Swapping residues in an antibody Fv against Cupin

The target was Cupin: MEELEFSERIEKPWGHELIWAKSCSGDGYVGKILFIKAGHRLSFQYHEEKEETILVKSGTLYLETEGFVDKPEKRKVIKLEPGKTFYIAPFYTHRFMAEENDVELIEVSTTQLEDVVRLEDDYGR

The starting Fv, with VH and VL each numbered sequentially, was: VH: QVQLVQSGAEVKKPGSSVKVSCKASGGHFSIYVINWVRQAPGQGLEWMGGIIVRYGTTNYAQKFQGRVTITADKSTSTAYMELSSLRSEDTAVYYCARAFPVNLGSTPELDVWGQGTTVTVSS VL: QSVLTQPPSASGTPGQRVTISCSGSSSNIGRYSVNWYQQLPGTAPKLLIYDNDERASGVPDRFSGSKSGTSASLAISGLQSEDEADYYCAASESSNGSVVFGGGIKLTVL

The predicted pose of the binder on its target:
Amino acid sequence: MEELEFSERIEKPWGHELIWAKSCSGDGYVGKILFIKAGHRLSFQYHEEKEETILVKSGTLYLETEGFVDKPEKRKVIKLEPGKTFYIAPFYTHRFMAEENDVELIEVSTTQLEDVVRLEDDYGR
Amino acid sequence: QVQLVQSGAEVKKPGSSVKVSCKASGGHFSIYVINWVRQAPGQGLEWMGGIIVRYGTTNYAQKFQGRVTITADKSTSTAYMELSSLRSEDTAVYYCARAFPVNLGSTPELDVWGQGTTVTVSS
Amino acid sequence: QSVLTQPPSASGTPGQRVTISCSGSSSNIGRYSVNWYQQLPGTAPKLLIYDNDERASGVPDRFSGSKSGTSASLAISGLQSEDEADYYCAASESSNGSVVFGGGIKLTVL
């Protein structure tokens, strides 16, 4: 029998997060799992310092972006199936969306967990 | 709109070094990858190397390994390329160009270029 | 071992379609996306096509890119005199952000 180990669970209006790794040694790092309920989406946002890479564990992720804040690009949606990864640099605009299926993402990131600039938010935050 | 402005033309003797600057205005310099590309007269483009500004991490083309040093100064939004042990074959226009960090399987997109710096190596 | 191979020159007449080729290997074009650059005489290169087939901002839709296996192509339809330039393909050879350029092709508009 194997249990998922994590240090904390964070409830969100779109689902929840599990933090399974966190280190403040050196520059530090954070490992999370994001659980996004079908039919829900995160805010359209960017980070000023935080960078992250996601891996789609299950479901189909729809990633909405307009590219970097300082480089104009037409808004688009990128479809990511299980096993695909995506690197999100600072100032790269992004929104994670689930359609017909729940989505699980594995995320590794730098430690700036509060570093969020929300441009659009379904939940009034 | 981001612009890259390079230092002026240089005339150098063989055996010396040259250091070319590339100043970014606008945008968020710390997240860029600054690349250096040269072009000898009548010749094609030749990638020399690049620097991930946030981390100071460099990657050099094998041909220039040991002679090229690329650095960046976040406080002045300026990247530098220094080429040592100059030879007449190093006479070229030297460009800096911006990319962003890319995903796996992608090639850096050099979407903003400096105006070029002519370096002439002659005795 | 060679980098990306392009013919040294190509030509066409106004209004025609011209195709510019770029040949690589499984370690570059076969694994990494292809970008194309246009260099007008006396100027810095300009990003024309990225990610194999996406046009950079401001690039007319008569420019198109494609990739098959270890080769890439740039097509220019409705050729115009201002299209006379050097064209370079580019791709990585590693995940560390290296870039290799093709030798360049001089396009002449007759």

No affinity measurements underlie what follows; the structures and outcomes are all predictions.

The first step combined VH H28W, R54L and D111Q, and it ranked far lower than the starting design, our initial reference. VH His28 had rested against the target's Asp70 and Phe91, while VH Arg54 and Asp111 had formed salt bridges with the target's Glu51 and Lys71, respectively. The variant could not be placed reliably, so its contacts were unknown. Removing those complementary charges was a plausible cause, though the bulkier tryptophan may also have mattered.

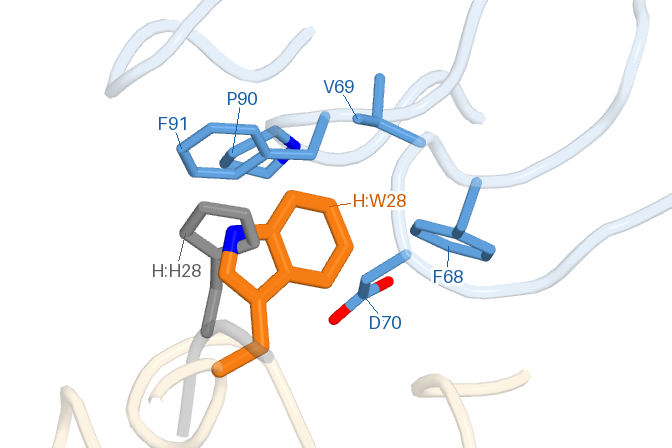
VH H28W is overlaid on the earlier design's pose, with the old side chain gray, the new one orange and target residues, including Asp70 and Phe91, blue. Here and below, any dashes link polar atoms that lie close in one sampled model; a bond that most other predictions lack is treated as absent in the text.

Next came VH H28F, I31V and N103I, which scored far below the reference, again without a dependable pose. VH Ile31 had sat against a hydrophobic patch of target Phe68, Pro90 and Phe91, which a shorter valine might fill less well. VH Asn103 had hydrogen-bonded to the backbone of target Tyr87, something an isoleucine side chain cannot do. Any of the three swaps could have contributed.

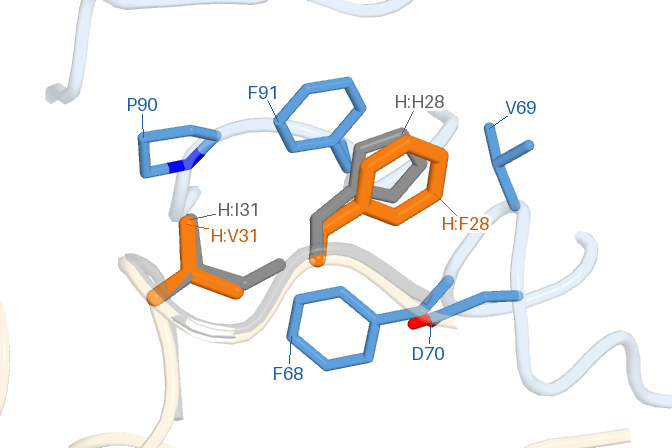
VH H28F and I31V are shown with target Phe68, Asp70, Pro90 and Phe91.

With VH L104P, in CDR-H3, the design ranked about level with the reference. The leucine had only grazed the target's Thr85, and the proline made no lasting contact, so there was apparently little to lose. The swap was not kept.

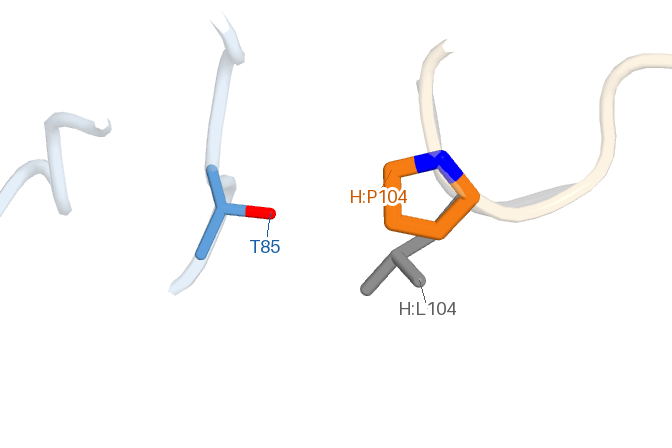
VH L104P is shown beside target Thr85.

VH P101L, in the same loop, also left the ranking essentially unchanged. Proline and leucine both lay against the target's Tyr87, suggesting that either nonpolar side chain suited that aromatic surface. The starting design remained the reference.

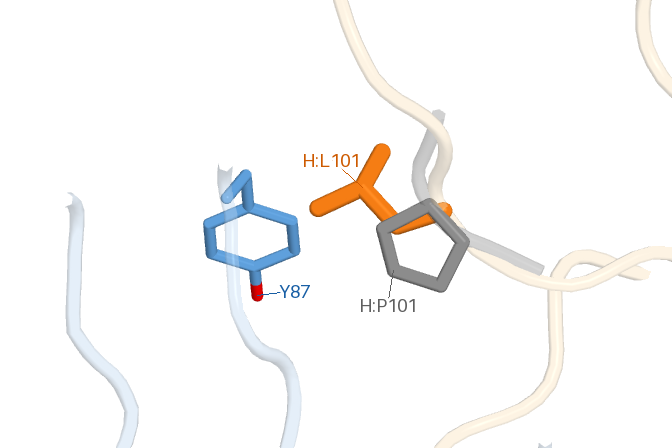
VH P101L is shown with target Tyr87.

Further along CDR-H3 came VH S106H, and this design ranked higher, becoming the reference. Neither serine nor histidine touched the target consistently, so the contacts did not explain the gain.

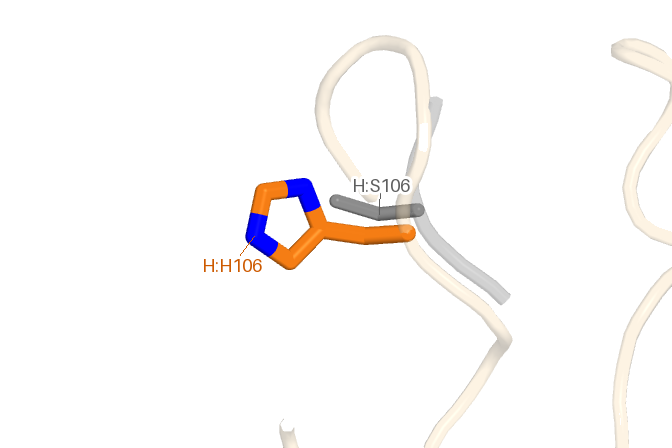
VH S106H is shown with no target residue near enough to draw.

On that background, VH V33I, P101L and V102R together were predicted to bind more tightly. VH Val102 had made no regular contact, whereas the longer arginine reached the target's Phe68 and lay against it. VH Leu101 kept the contact with target Tyr87, and VH position 33, in CDR-H1, engaged the target neither before nor after. Elsewhere, VH Tyr55 lost its packing against target Glu51. Since P101L alone had been neutral, the arginine's added reach was an attractive explanation, but it was never isolated. All three swaps entered the reference.

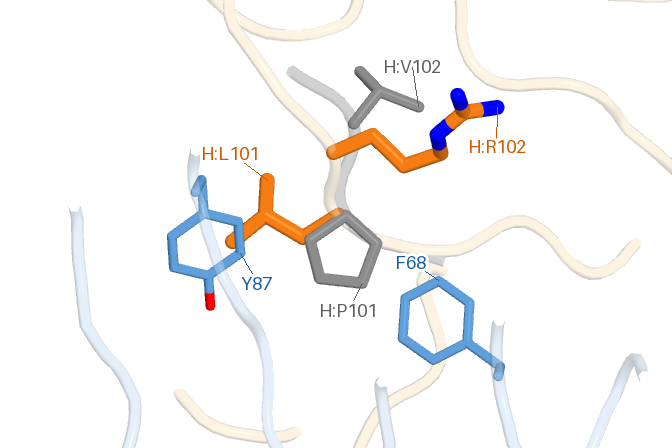
VH P101L and V102R are shown with target Phe68 and Tyr87.

The following step brought VH L101F, N103M and E109D into CDR-H3 and ranked far worse. VH Phe101 still met the target's Tyr87, and VH Asp109 preserved the glutamate's salt bridge to target Lys71. VH Met103 also touched Tyr87, but it lacked the asparagine's hydrogen bond to that residue's backbone and its contact with target Phe86. Methionine has no amide to pair with a backbone, which made it the likeliest culprit of the three. A regained salt bridge from VH Asp111 to target Lys71 did not rescue the design, and it was dropped.

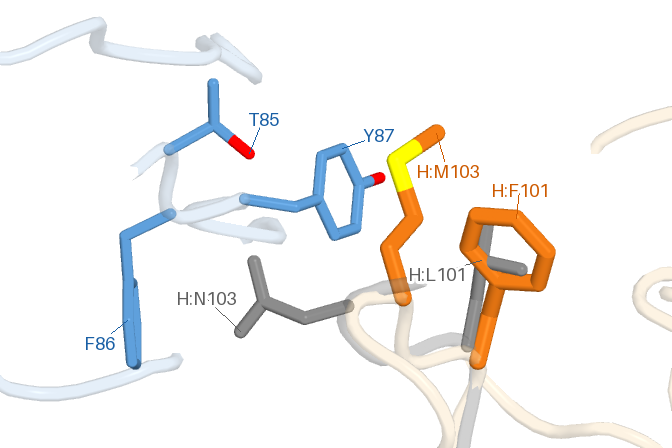
VH N103M and L101F are shown with target Thr85, Phe86 and Tyr87.

In CDR-L2, VL E54D scored about the same as the reference. The glutamate had only brushed the target's Lys76, while the aspartate formed a salt bridge with it. Such a pair may gain little at a protein surface, where both charges already interact well with water. The swap was left out.

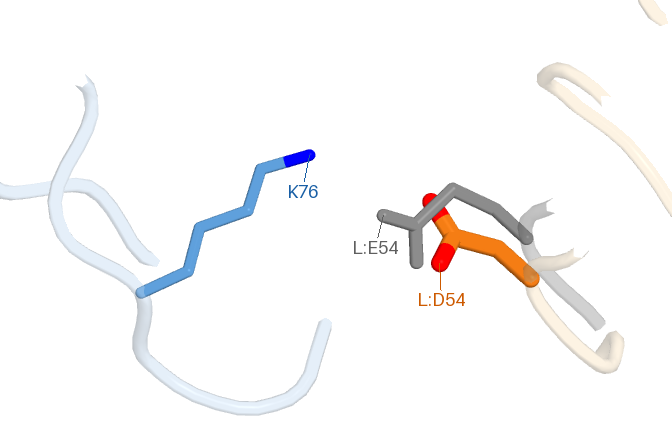
VL E54D is shown with target Lys76.

VL V99I, in CDR-L3, made no appreciable difference to the ranking and was not adopted at this step. Neither side chain held a contact with the target. A hydrogen bond did appear from VH Arg98 to the backbone of target Asp70, without evident benefit.

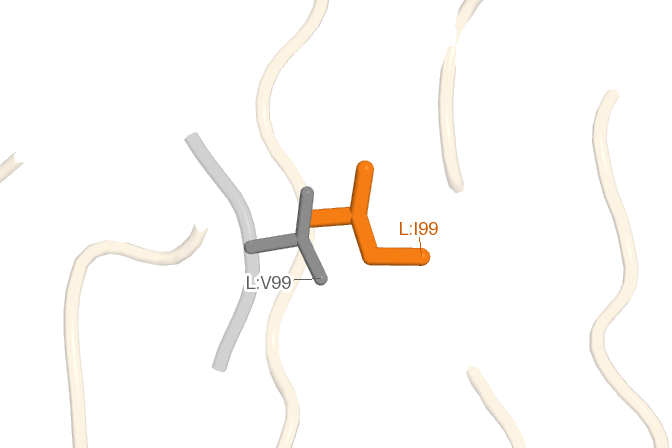
VL V99I is shown with no target residue within drawing range.

A design carrying VH R54I, F100M and L101F was predicted to bind far more weakly, and it was discarded. In the reference, VH Arg54 in CDR-H2 had paired with the target's Glu51 and hydrogen-bonded to its Glu49 backbone. VH Phe100 had lain across target Phe68, Asp70 and Lys71, with VH Leu101 against target Tyr87. No trustworthy pose emerged for the variant. As in the first step, a hydrocarbon had replaced an arginine facing acidic residues, though losing the ring at VH position 100 could have been just as costly.

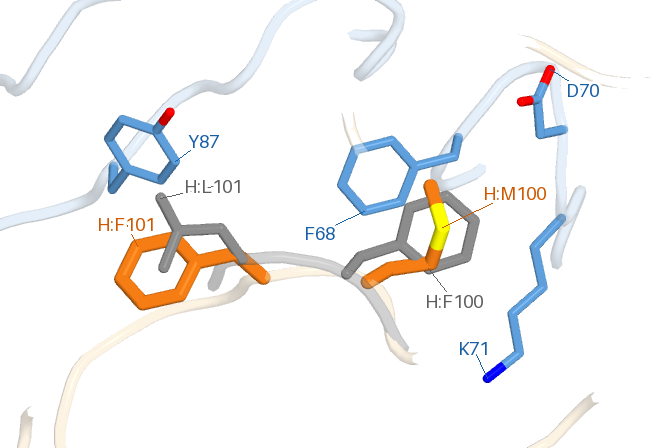
VH F100M and L101F are shown with target Phe68, Asp70, Lys71 and Tyr87.

Then came VH G27A, H28F and Y55F, which ranked far lower and left the reference in place. VH Gly27 had scarcely reached the target's Asp70, but VH His28 had hydrogen-bonded to it through both backbone and side chain, and VH Tyr55 had hydrogen-bonded to target Glu51. The new pose was too uncertain to read. Phenylalanine keeps a ring while giving up histidine's nitrogens or tyrosine's hydroxyl, so those acids may have lost their partners.

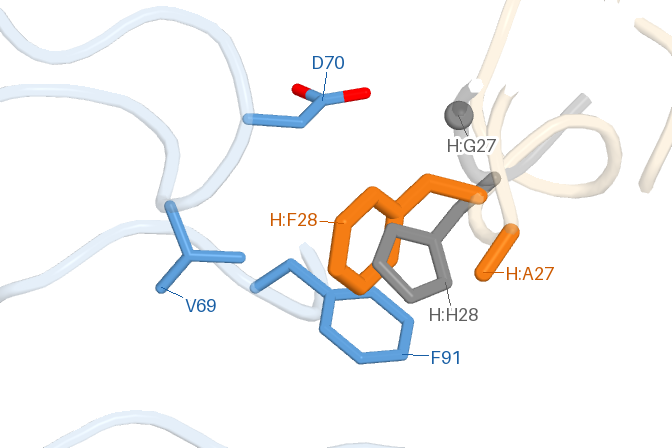
VH H28F and G27A are shown with target Val69, Asp70 and Phe91.

Back in CDR-L3, VL S98T ranked on a par with the reference and was not retained. Neither serine nor threonine had a persistent target contact, consistent with a mild change having little effect.

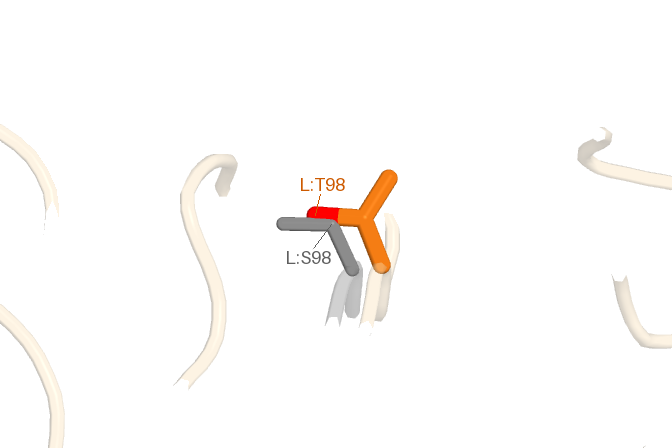
VL S98T is shown without target residues, none being close enough.

The combination of VH R102V, VH N103G and VL S94G scored far below the reference. VH Arg102's contact with target Phe68 disappeared, as did VH Asn103's packing along target Phe86 and Tyr87 and its bond to the backbone there. The valine and glycine merely skimmed Tyr87, and VL position 94 had no stable contact in either form. Stripping these CDR-H3 side chains probably did the damage, and the salt bridge from VH Asp111 to target Lys71 again returned without making up for it. The reference stood.

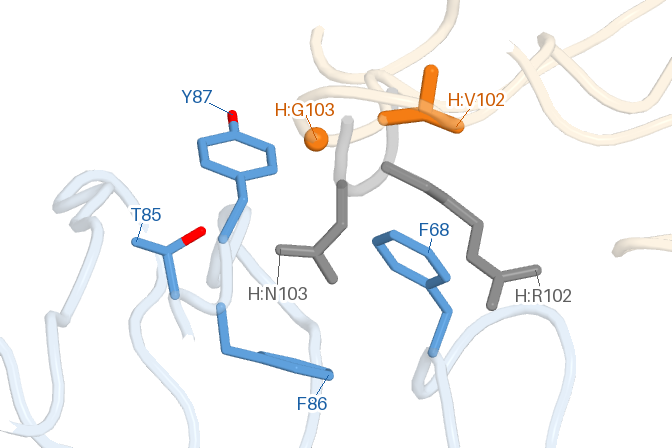
VH N103G and R102V are shown with target Phe68, Thr85, Phe86 and Tyr87.

Another step joined VH R98N and A99S with VL V99I; it ranked better and became the reference. VH Arg98, at the base of CDR-H3, had only lightly touched the target's Asp70 and Lys71, and none of the new residues made a sustained contact. The gains appeared elsewhere: VH Arg102 formed a salt bridge with target Glu73, and the framework residue VL Tyr50 hydrogen-bonded to target Lys71. Removing a positive charge near that lysine, or resettling the loop, may have helped. VL V99I had been neutral alone, which pointed toward the VH swaps or the combination.

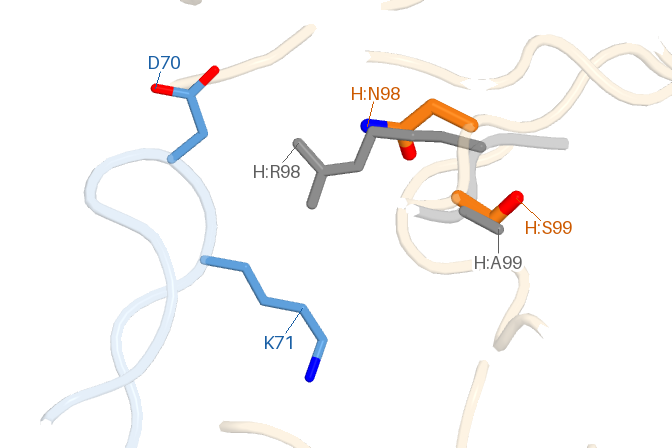
VH R98N and A99S are shown with target Asp70 and Lys71.

With VH H28N, Y32T and R102W, the design was predicted to bind far more weakly than that reference, and its placement on the target was unreliable. VH His28 and Tyr32 had both pressed against and hydrogen-bonded to the target's Asp70, and the smaller replacements might not have reproduced that fit. VH Arg102 had sat near the like charge of target Lys71, but had also touched the target's Phe68 and paired with its Glu73, a salt bridge tryptophan cannot make. These effects could not be separated, and none of the swaps was kept.

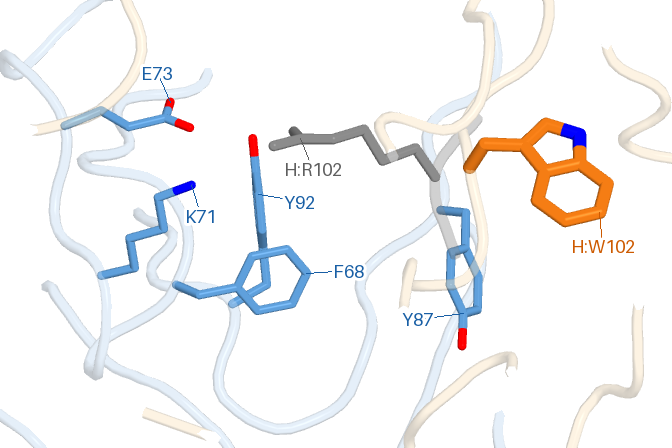
VH R102W is shown with target Phe68, Lys71, Glu73, Tyr87 and Tyr92.

The best design overall carried VH V33I, R98N, A99S, P101L, V102R and S106H, together with VL V99I. It ranked far higher than the start and had a confidently predicted interface.

Its sequence was: VH: QVQLVQSGAEVKKPGSSVKVSCKASGGHFSIYIINWVRQAPGQGLEWMGGIIVRYGTTNYAQKFQGRVTITADKSTSTAYMELSSLRSEDTAVYYCANSFLRNLGHTPELDVWGQGTTVTVSS VL: QSVLTQPPSASGTPGQRVTISCSGSSSNIGRYSVNWYQQLPGTAPKLLIYDNDERASGVPDRFSGSKSGTSASLAISGLQSEDEADYYCAASESSNGSIVFGGGIKLTVL

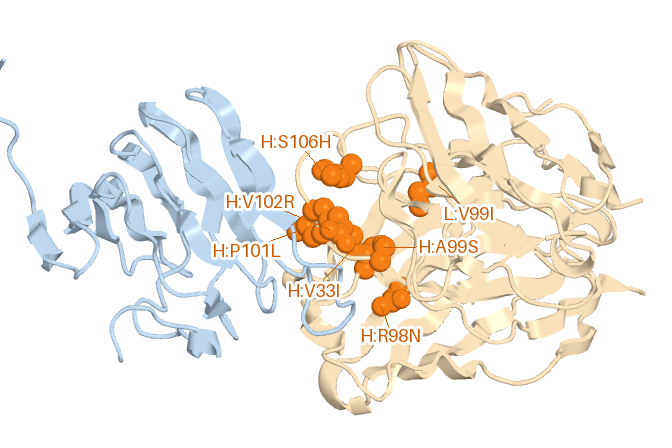
The whole final complex is shown with the target pale blue, the binder pale orange and side chains that differ from the start as orange spheres.

So what did this target want from a binder? The predictions favored polar partners for its acidic loop residues: VH His28 and Tyr32 for target Asp70, and VH Arg54 and Tyr55 for the region of target Glu49 and Glu51. They favored substantial packing surfaces around the target's Phe68, supplied by VH Ile31, Phe100 and Arg102, with the arginine also answering target Glu73. At the strand bearing target Tyr87, they accepted proline or leucine at VH position 101 and favored an asparagine at VH position 103 that could bond to the backbone. VH Glu109, VH Asp111 and VL Tyr50 surrounded target Lys71, and VL Glu54 paired with target Lys76.

The predictions argued against trading those hydrogen-bonding and charged side chains for hydrophobic or much smaller ones. Every design that replaced VH His28, Arg54 or Asn103 ranked far lower, though always with other swaps alongside. An extra salt bridge was no guarantee of a higher rank, and the gains came from steps that kept those anchors while changing other positions in CDR-H3.